# Fitting a minibinder to a MaoC/PaaZ domain

The surface covered by the binder combines the exposed edge of a β-strand, a glycine-rich helical patch and a loop carrying an aspartate. It belongs to a MaoC/PaaZ C-terminal domain-containing protein from Actinomycetes. The 73-residue minibinder pairs its first strand with that edge and lays its second helix alongside.

Target sequence: MSNEATKPLSAAEAVVGLTSPVYTVGPITRTDIVKYAGAGGDFNPIHHDEAWAVSIGLPSIFSMGLFQGGLSSRLASDWIGLKNLTSFGTRFRSQVWPGEVLKIQGELTEVESGPEGTAVKAKITVTNEDGTDVKIQAWATGVLPR

Starting binder: PHDIEITARREGDGVSVEIKVDGEVFRQSALLSSPLYDPSFELFAERIADKYRLDPDEFDNNLAVPLDAVSLN

Predicted complex (target, then binder):
Amino acid sequence: MSNEATKPLSAAEAVVGLTSPVYTVGPITRTDIVKYAGAGGDFNPIHHDEAWAVSIGLPSIFSMGLFQGGLSSRLASDWIGLKNLTSFGTRFRSQVWPGEVLKIQGELTEVESGPEGTAVKAKITVTNEDGTDVKIQAWATGVLPR
Amino acid sequence: PHDIEITARREGDGVSVEIKVDGEVFRQSALLSSPLYDPSFELFAERIADKYRLDPDEFDNNLAVPLDAVSLN
Repeated sequence: MSNEATKPLSAAEAVVGLTSPVYTVGPITRTDIVKYAGAGGDFNPIHHDEAWAVSIGLPSIFSMGLFQGGLSSRLASDWIGLKNLTSFGTRFRSQVWPGEVLKIQGELTEVESGPEGTAVKAKITVTNEDGTDVKIQAWATGVLPR
Repeated sequence: PHDIEITARREGDGVSVEIKVDGEVFRQSALLSSPLYDPSFELFAERIADKYRLDPDEFDNNLAVPLDAVSLN
């Protein structure tokens, strides 16, 4: 599921435009969708009852929010550092369907050295495999120690 | 489908959350001592979900992601 080779970003490496390694997750299974919905206490049948989902006009069950949001926050914590984060935000764009392969990558958009460390801002995207369907746009800020 | 943006920010001993739904902005703050199930955030999320007829469990989970990212440690 995750790329263990991601090295935490250091203040010395931080420059605007620097990108993280790409996390690749999937293909996402119906079991994955059910597990993530259940872990969040979301028992809405659109996440686990295929017949119900189809009956109301959906092509299948799908995953929403928690799963792909969690992937973006995981990248932020792995790359910037969980203890270094000062803000995190997400904009929800589309659902994750069974069979999809997801790509997650961050890019530094702001870097500023200061007395308490190096302040950084990253944009993070979660997309389908070829990048044509953006699932999540996310933003993280943090302060990297000297 | 609504255009939803949720941002959490650490502010001293507390956390602030900003939620935008189709351009309407909602804000709430609380102390970090009760991050995930602070009653003020539950009521805050419930009111927004009711107003826009969102799935409340899904919306709570979407709020938990940014809150957890900045509230842990």

All structures and binding effects here are computed; nothing was measured. Each variant is compared with the parent sequence, meaning the best design up to that point.

## Asp57 to Lys

Asp57 to Lys is predicted to strengthen binding. In the binder's second helix, Asp57 puts a negative charge beside target Asp42. Lysine lies against both Asp42 and target Gly41, and probably helps by replacing repulsion with a complementary charge. This variant becomes the parent sequence.

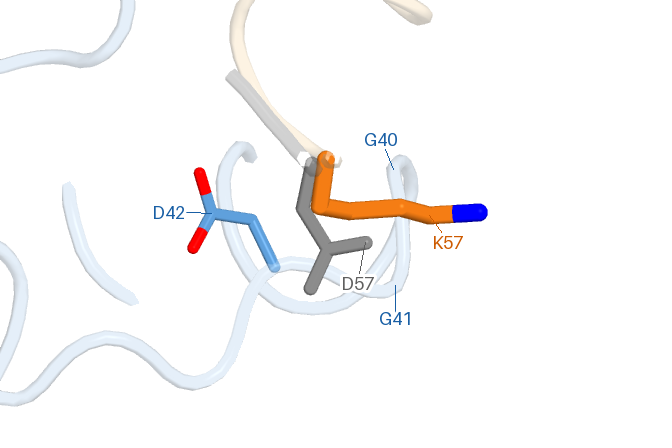
Asp57 to Lys near target Gly40, Gly41 and Asp42, with the old side chain gray, the new one orange and target residues blue. Each close-up shows one of several predicted models, with close polar atoms joined by dashes; the text counts only contacts that most of the models share.

## Ile6 to Leu, Pro39 to Leu, Arg53 to Gly, Pro66 to Val

Predicted affinity is higher with this set of mutations. On the binder's strand, Leu6 keeps the backbone hydrogen bond to target Thr90 and adds contact with target Phe92. In the second helix, Val66 touches target Phe88, as proline did, and also reaches Gly89. Positions 39 (first helix) and 53 (a loop) make no lasting target contact.

Better nonpolar packing could explain the gain, although binder Asn61 and Val65 lose some contacts and no mutation is tested alone. All four are carried forward.

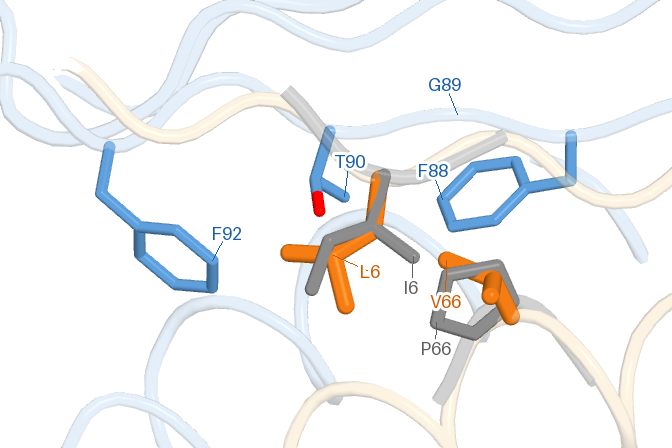
Ile6 to Leu and Pro66 to Val beside target Phe88, Gly89, Thr90 and Phe92.

## Glu5 to Trp, Leu6 to His, Ala8 to Thr, Asp55 to Ser

This combination is expected to hurt binding badly. In the parent sequence, strand residue Glu5 rests on target Arg91 and Trp139, Leu6 and Ala8 pair with the target's backbone, and loop residue Asp55 hydrogen-bonds to target Asn44. The variant cannot be placed reliably, so the cause is unresolved.

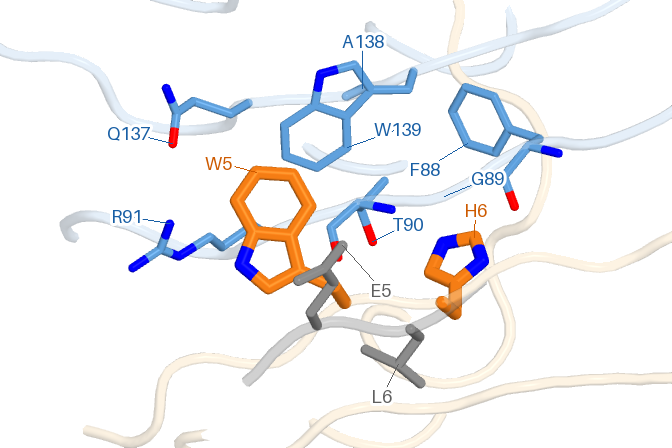
Leu6 to His and Glu5 to Trp, overlaid on the parent's pose, near target Thr90, Arg91 and Trp139.

## Asp3 to Phe, Ala8 to Thr, Lys57 to Thr, Asn73 to Trp

These mutations give a much lower predicted affinity. They remove binder Asp3's salt bridge to target Arg91 and the lysine beside target Asp42, and enlarge the terminal residue touching target Lys83. No dependable pose emerges. Ala8 to Thr is shared with the previous variant, making it suspect without isolating it.

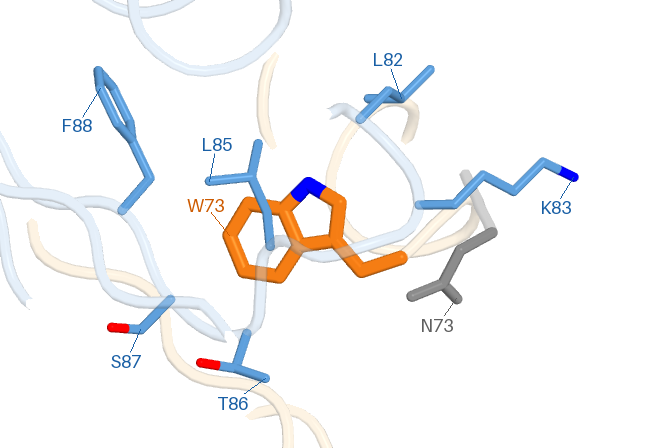
Asn73 to Trp near target Leu82, Lys83 and Leu85.

## Glu58 to Phe, Val70 to Tyr

The variant with Phe58 and Tyr70 is expected to be a far weaker binder. Both sit in the second helix, where Glu58 hydrogen-bonds to the backbone of target Gly65 and Val70 meets target Ser87. Aromatic rings may be too bulky here, but the binder's placement is too uncertain to tell.

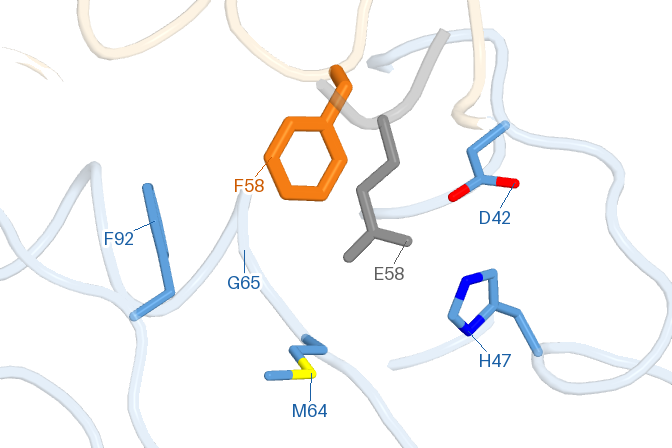
Glu58 to Phe among target Asp42, His47, Met64 and Gly65.

## Glu58 to Ser, Leu72 to His

Ser58 with His72 is predicted to be helpful. Serine gives up the hydrogen bond to target Gly65 and only grazes target Asp42, but it removes another negative charge from that neighborhood. In the binder's tail, His72 keeps leucine's contact with target Leu82, while binder Asp55 settles against target Asn44. Charge relief is a plausible, unisolated explanation. Both mutations join the parent sequence.

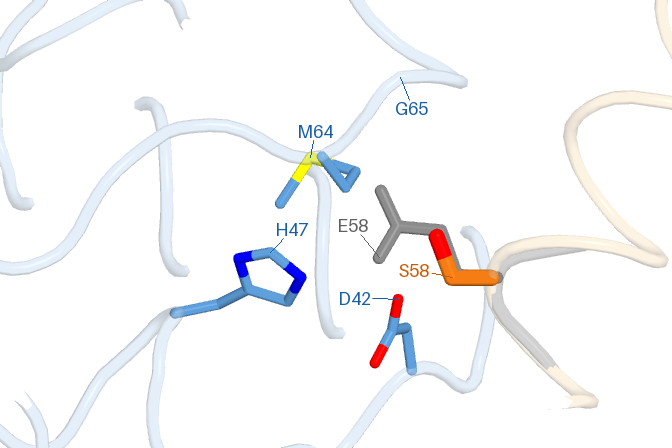
Glu58 to Ser near target Asp42, His47, Met64 and Gly65.

## Ala69 to Val, Asn73 to Ile

Val69 and Ile73 together are predicted to weaken binding sharply. Helix residue 69 still touches target Phe88 and now meets target Ser73 too, possibly crowding it. Ile73 loses asparagine's contact with target Lys83 and its hydrogen bond to the backbone of target Leu85. Either change could be responsible.

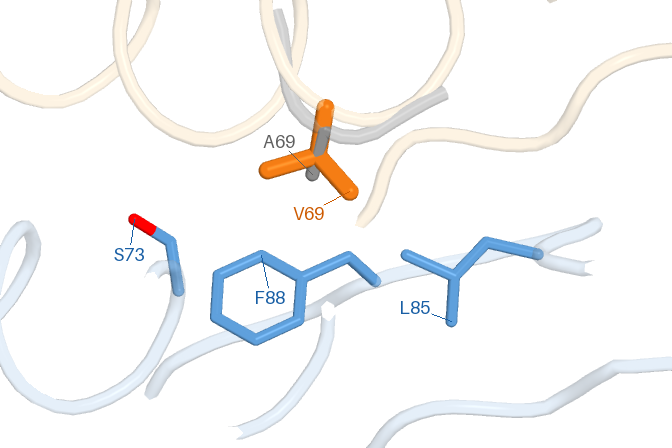
Ala69 to Val beside target Ser73, Leu85 and Phe88.

## Asp3 to Val, Glu5 to Ser, Thr7 to Val, Val70 to Ser

Predicted affinity is far lower for this group, and the model finds no convincing pose. The binder loses both acids beside target Arg91, which may matter because arginine is positively charged. However, the residues touching target Gly89 (Thr7) and Ser87 (Val70) change as well.

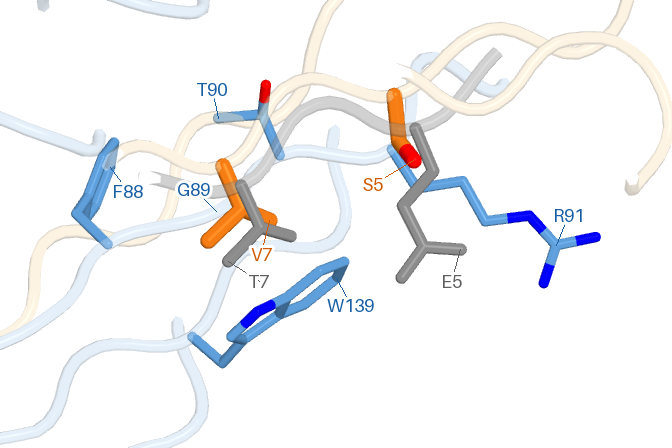
Glu5 to Ser and Thr7 to Val, overlaid on the parent's pose, near target Gly89, Arg91 and Trp139.

## Ser58 to Thr

Ser58 to Thr is expected to hurt binding. Threonine forms a hydrogen bond to target Asp42, which serine only brushes, so the contacts do not explain the loss. One possibility is that its branched side chain suits the helix less well.

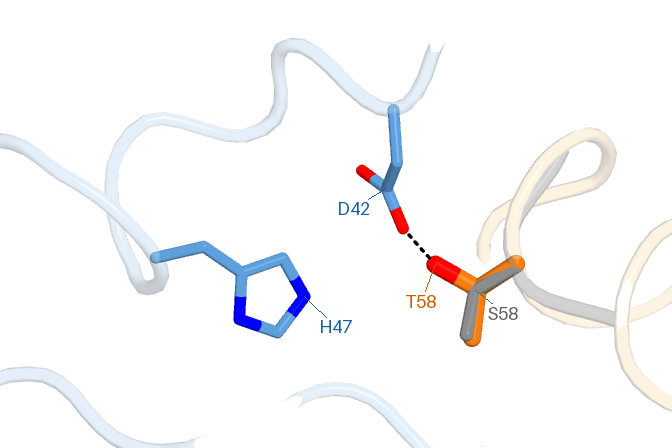
Ser58 to Thr next to target Asp42 and His47.

## Asp55 to Ser, Val65 to Ala

Ser55 with Ala65 is predicted to be very harmful. The binder's loop loses its hydrogen bond to target Asn44, and the shortened helix residue leaves target Leu66, barely reaching Ser73. Binder Lys57 also parts from target Asp42. These losses apparently outweigh any benefit of removing an acid near Asp42.

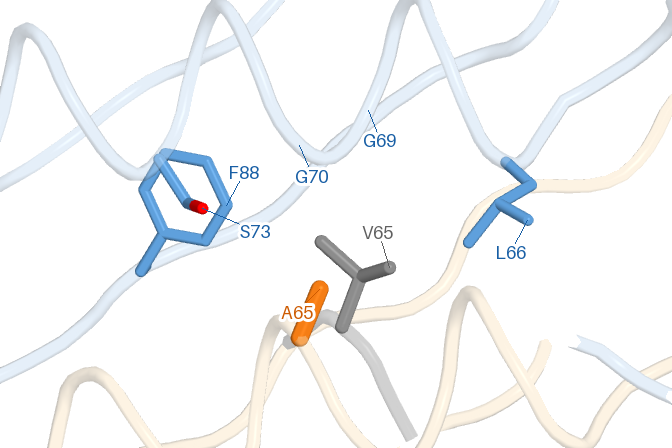
Val65 to Ala facing target Leu66, Gly69, Gly70, Ser73 and Phe88.

## Ile4 to Phe

Ile4 to Phe lowers predicted affinity. This strand position keeps its backbone hydrogen bond to target Phe92, and the new ring adds contact with that residue. The contacts offer no reason for the decline, a reminder that more contact need not mean a better design.

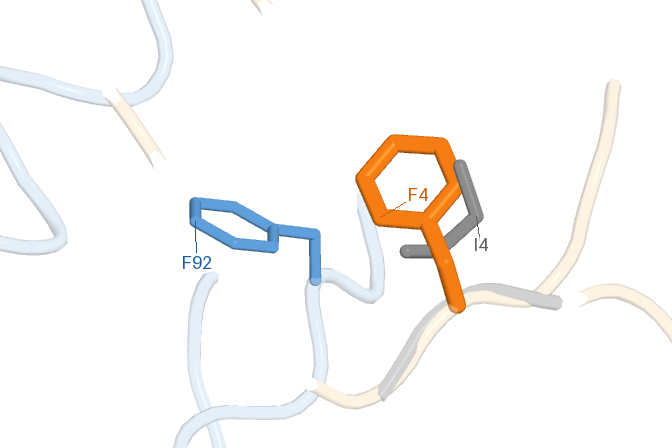
Ile4 to Phe beside target Phe92.

## Glu5 to Tyr, Lys57 to Thr

The Tyr5 and Thr57 variant is expected to be a weaker binder. Tyrosine still lies on target Arg91 and Trp139 and adds a hydrogen bond to Arg91. Threonine touches target Asp42 but no longer Gly41, and binder Leu6 loses target Phe92. Each mutation removes a charge that complements the target, which may be the cost.

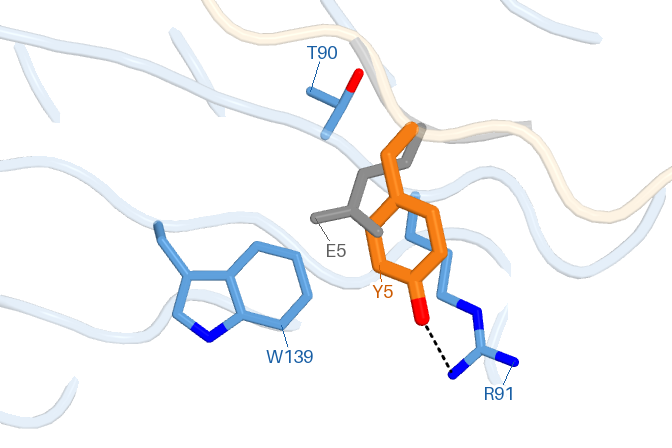
Glu5 to Tyr near target Thr90, Arg91 and Trp139.

## Arg10 to Glu, Asn62 to Gln

Glu10 and Gln62 are predicted to weaken binding greatly. Strand residue 10 keeps its backbone bond to target Thr86. In the helix, Asn62 hydrogen-bonds to the backbone of target Leu66, whereas the longer glutamine bonds to target Thr90 instead. Binder Ile4 and Leu6 both lose their hold on target Phe92, suggesting disturbed strand pairing, though the charge reversal at position 10 may also contribute.

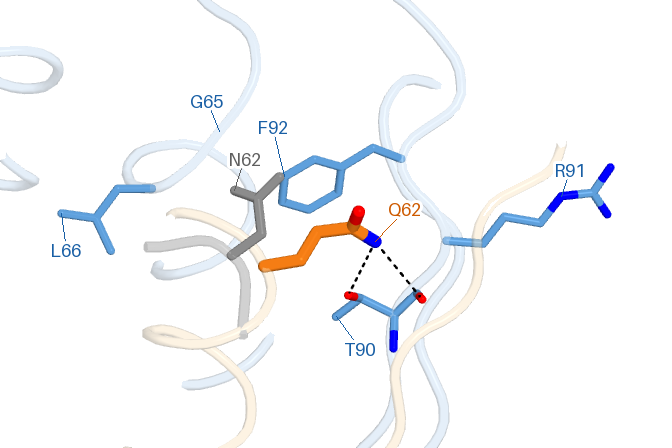
Asn62 to Gln among target Gly65, Leu66, Thr90 and Phe92.

## Arg9 to Tyr, Ala69 to Phe

With Tyr9 and Phe69, predicted affinity falls steeply, and the binding pose is uncertain. In the parent sequence, strand residue Arg9 lies against target Ser87, and Ala69 against target Phe88. Both enlargements of position 69 accompany large losses, hinting at limited room, but neither is tested alone.

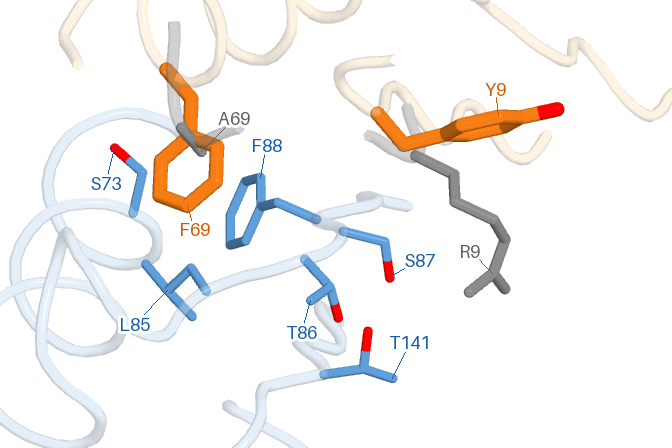
Ala69 to Phe and Arg9 to Tyr near target Ser73, Ser87, Phe88 and Thr141.

## Asn62 to Leu

Asn62 to Leu is predicted to be harmful. Leucine is similar in size and still touches target Gly65 and Phe92, but its side chain cannot hydrogen-bond to the backbone of target Leu66. Glutamine also lost that bond, so the site seems to need both asparagine's polarity and its length.

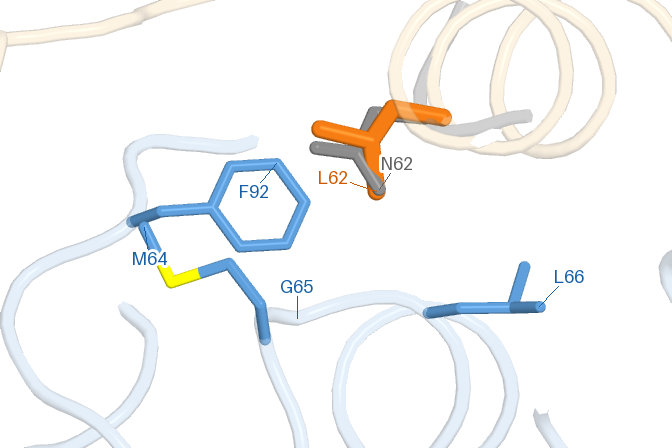
Asn62 to Leu near target Gly65, Leu66 and Phe92.

## Asn73 to Ser

Asn73 to Ser is predicted to be harmless, with essentially no gain. The binder's last residue keeps its hydrogen bond to the backbone of target Leu85 and loses contact with target Lys83, which therefore seems dispensable. The parent sequence retains asparagine.

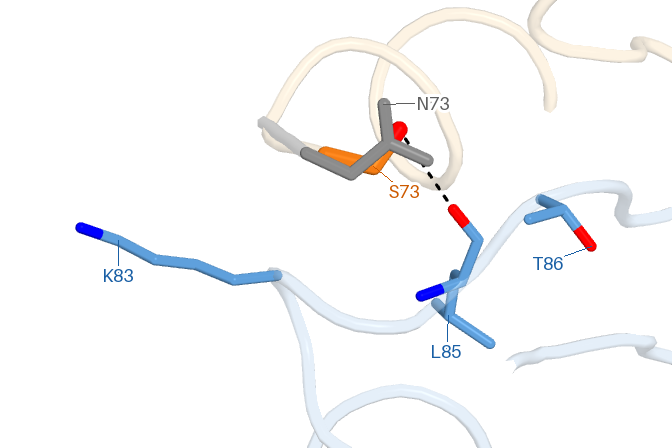
Asn73 to Ser beside target Lys83, Leu85 and Thr86.

## Arg9 to Lys, Val65 to Asp

Lys9 with Asp65 is expected to hurt binding severely. Lysine preserves arginine's charge and its contact with target Ser87. Aspartate only skims target Leu66, where valine sat snugly, and target Gly70. Placing a charge against this nonpolar patch is the likelier cause, although the two mutations are not separated.

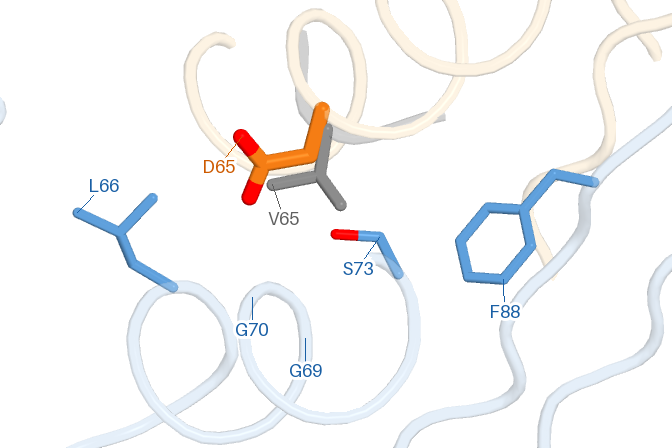
Val65 to Asp facing target Leu66, Gly69, Gly70 and Phe88.

## The final design and what the target favors

The best design is the variant that introduced Ser58 and His72, and it also carries Leu6, Leu39, Gly53, Lys57 and Val66. It is predicted to bind far more strongly than the starting binder, with a confidently modelled interface.

Final binder: PHDIELTARREGDGVSVEIKVDGEVFRQSALLSSPLYDLSFELFAERIADKYGLDPKSFDNNLAVVLDAVSHN

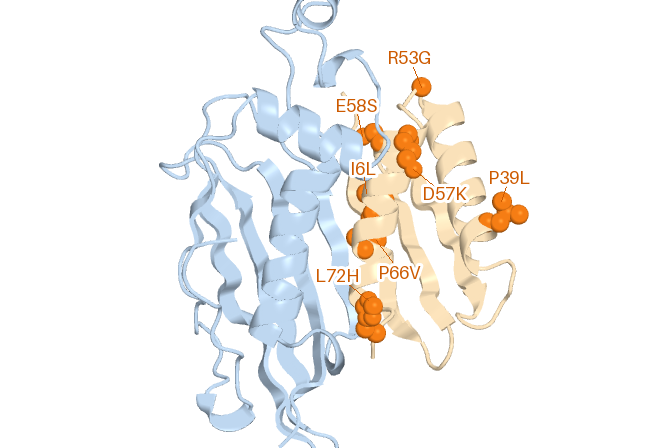
The final complex, with the target pale blue, the binder pale orange and side chains that differ from the start as orange spheres.

The predictions favor a strand whose residues 4, 6, 8 and 10 pair with the backbone of target Phe92, Thr90, Phe88 and Thr86, with acids at binder positions 3 and 5 beside target Arg91. Near target Asp42, they favor lysine at binder position 57 and a small, neutral serine at 58, while keeping Asp55 for its bond to target Asn44.

Along the binder's helix, Asn62 supplies a hydrogen bond to the backbone of target Leu66, and compact nonpolar Val65, Val66 and Ala69 cover target Leu66 and Phe88. At the binder's end, asparagine or serine serves to bond with target Leu85.

The predictions argue against an acid at binder position 57, phenylalanine at 4, threonine at 58 and leucine at 62. On the weaker evidence of combined mutations, they also discourage shrinking or charging Val65, enlarging Ala69 and removing the acids that face target Arg91.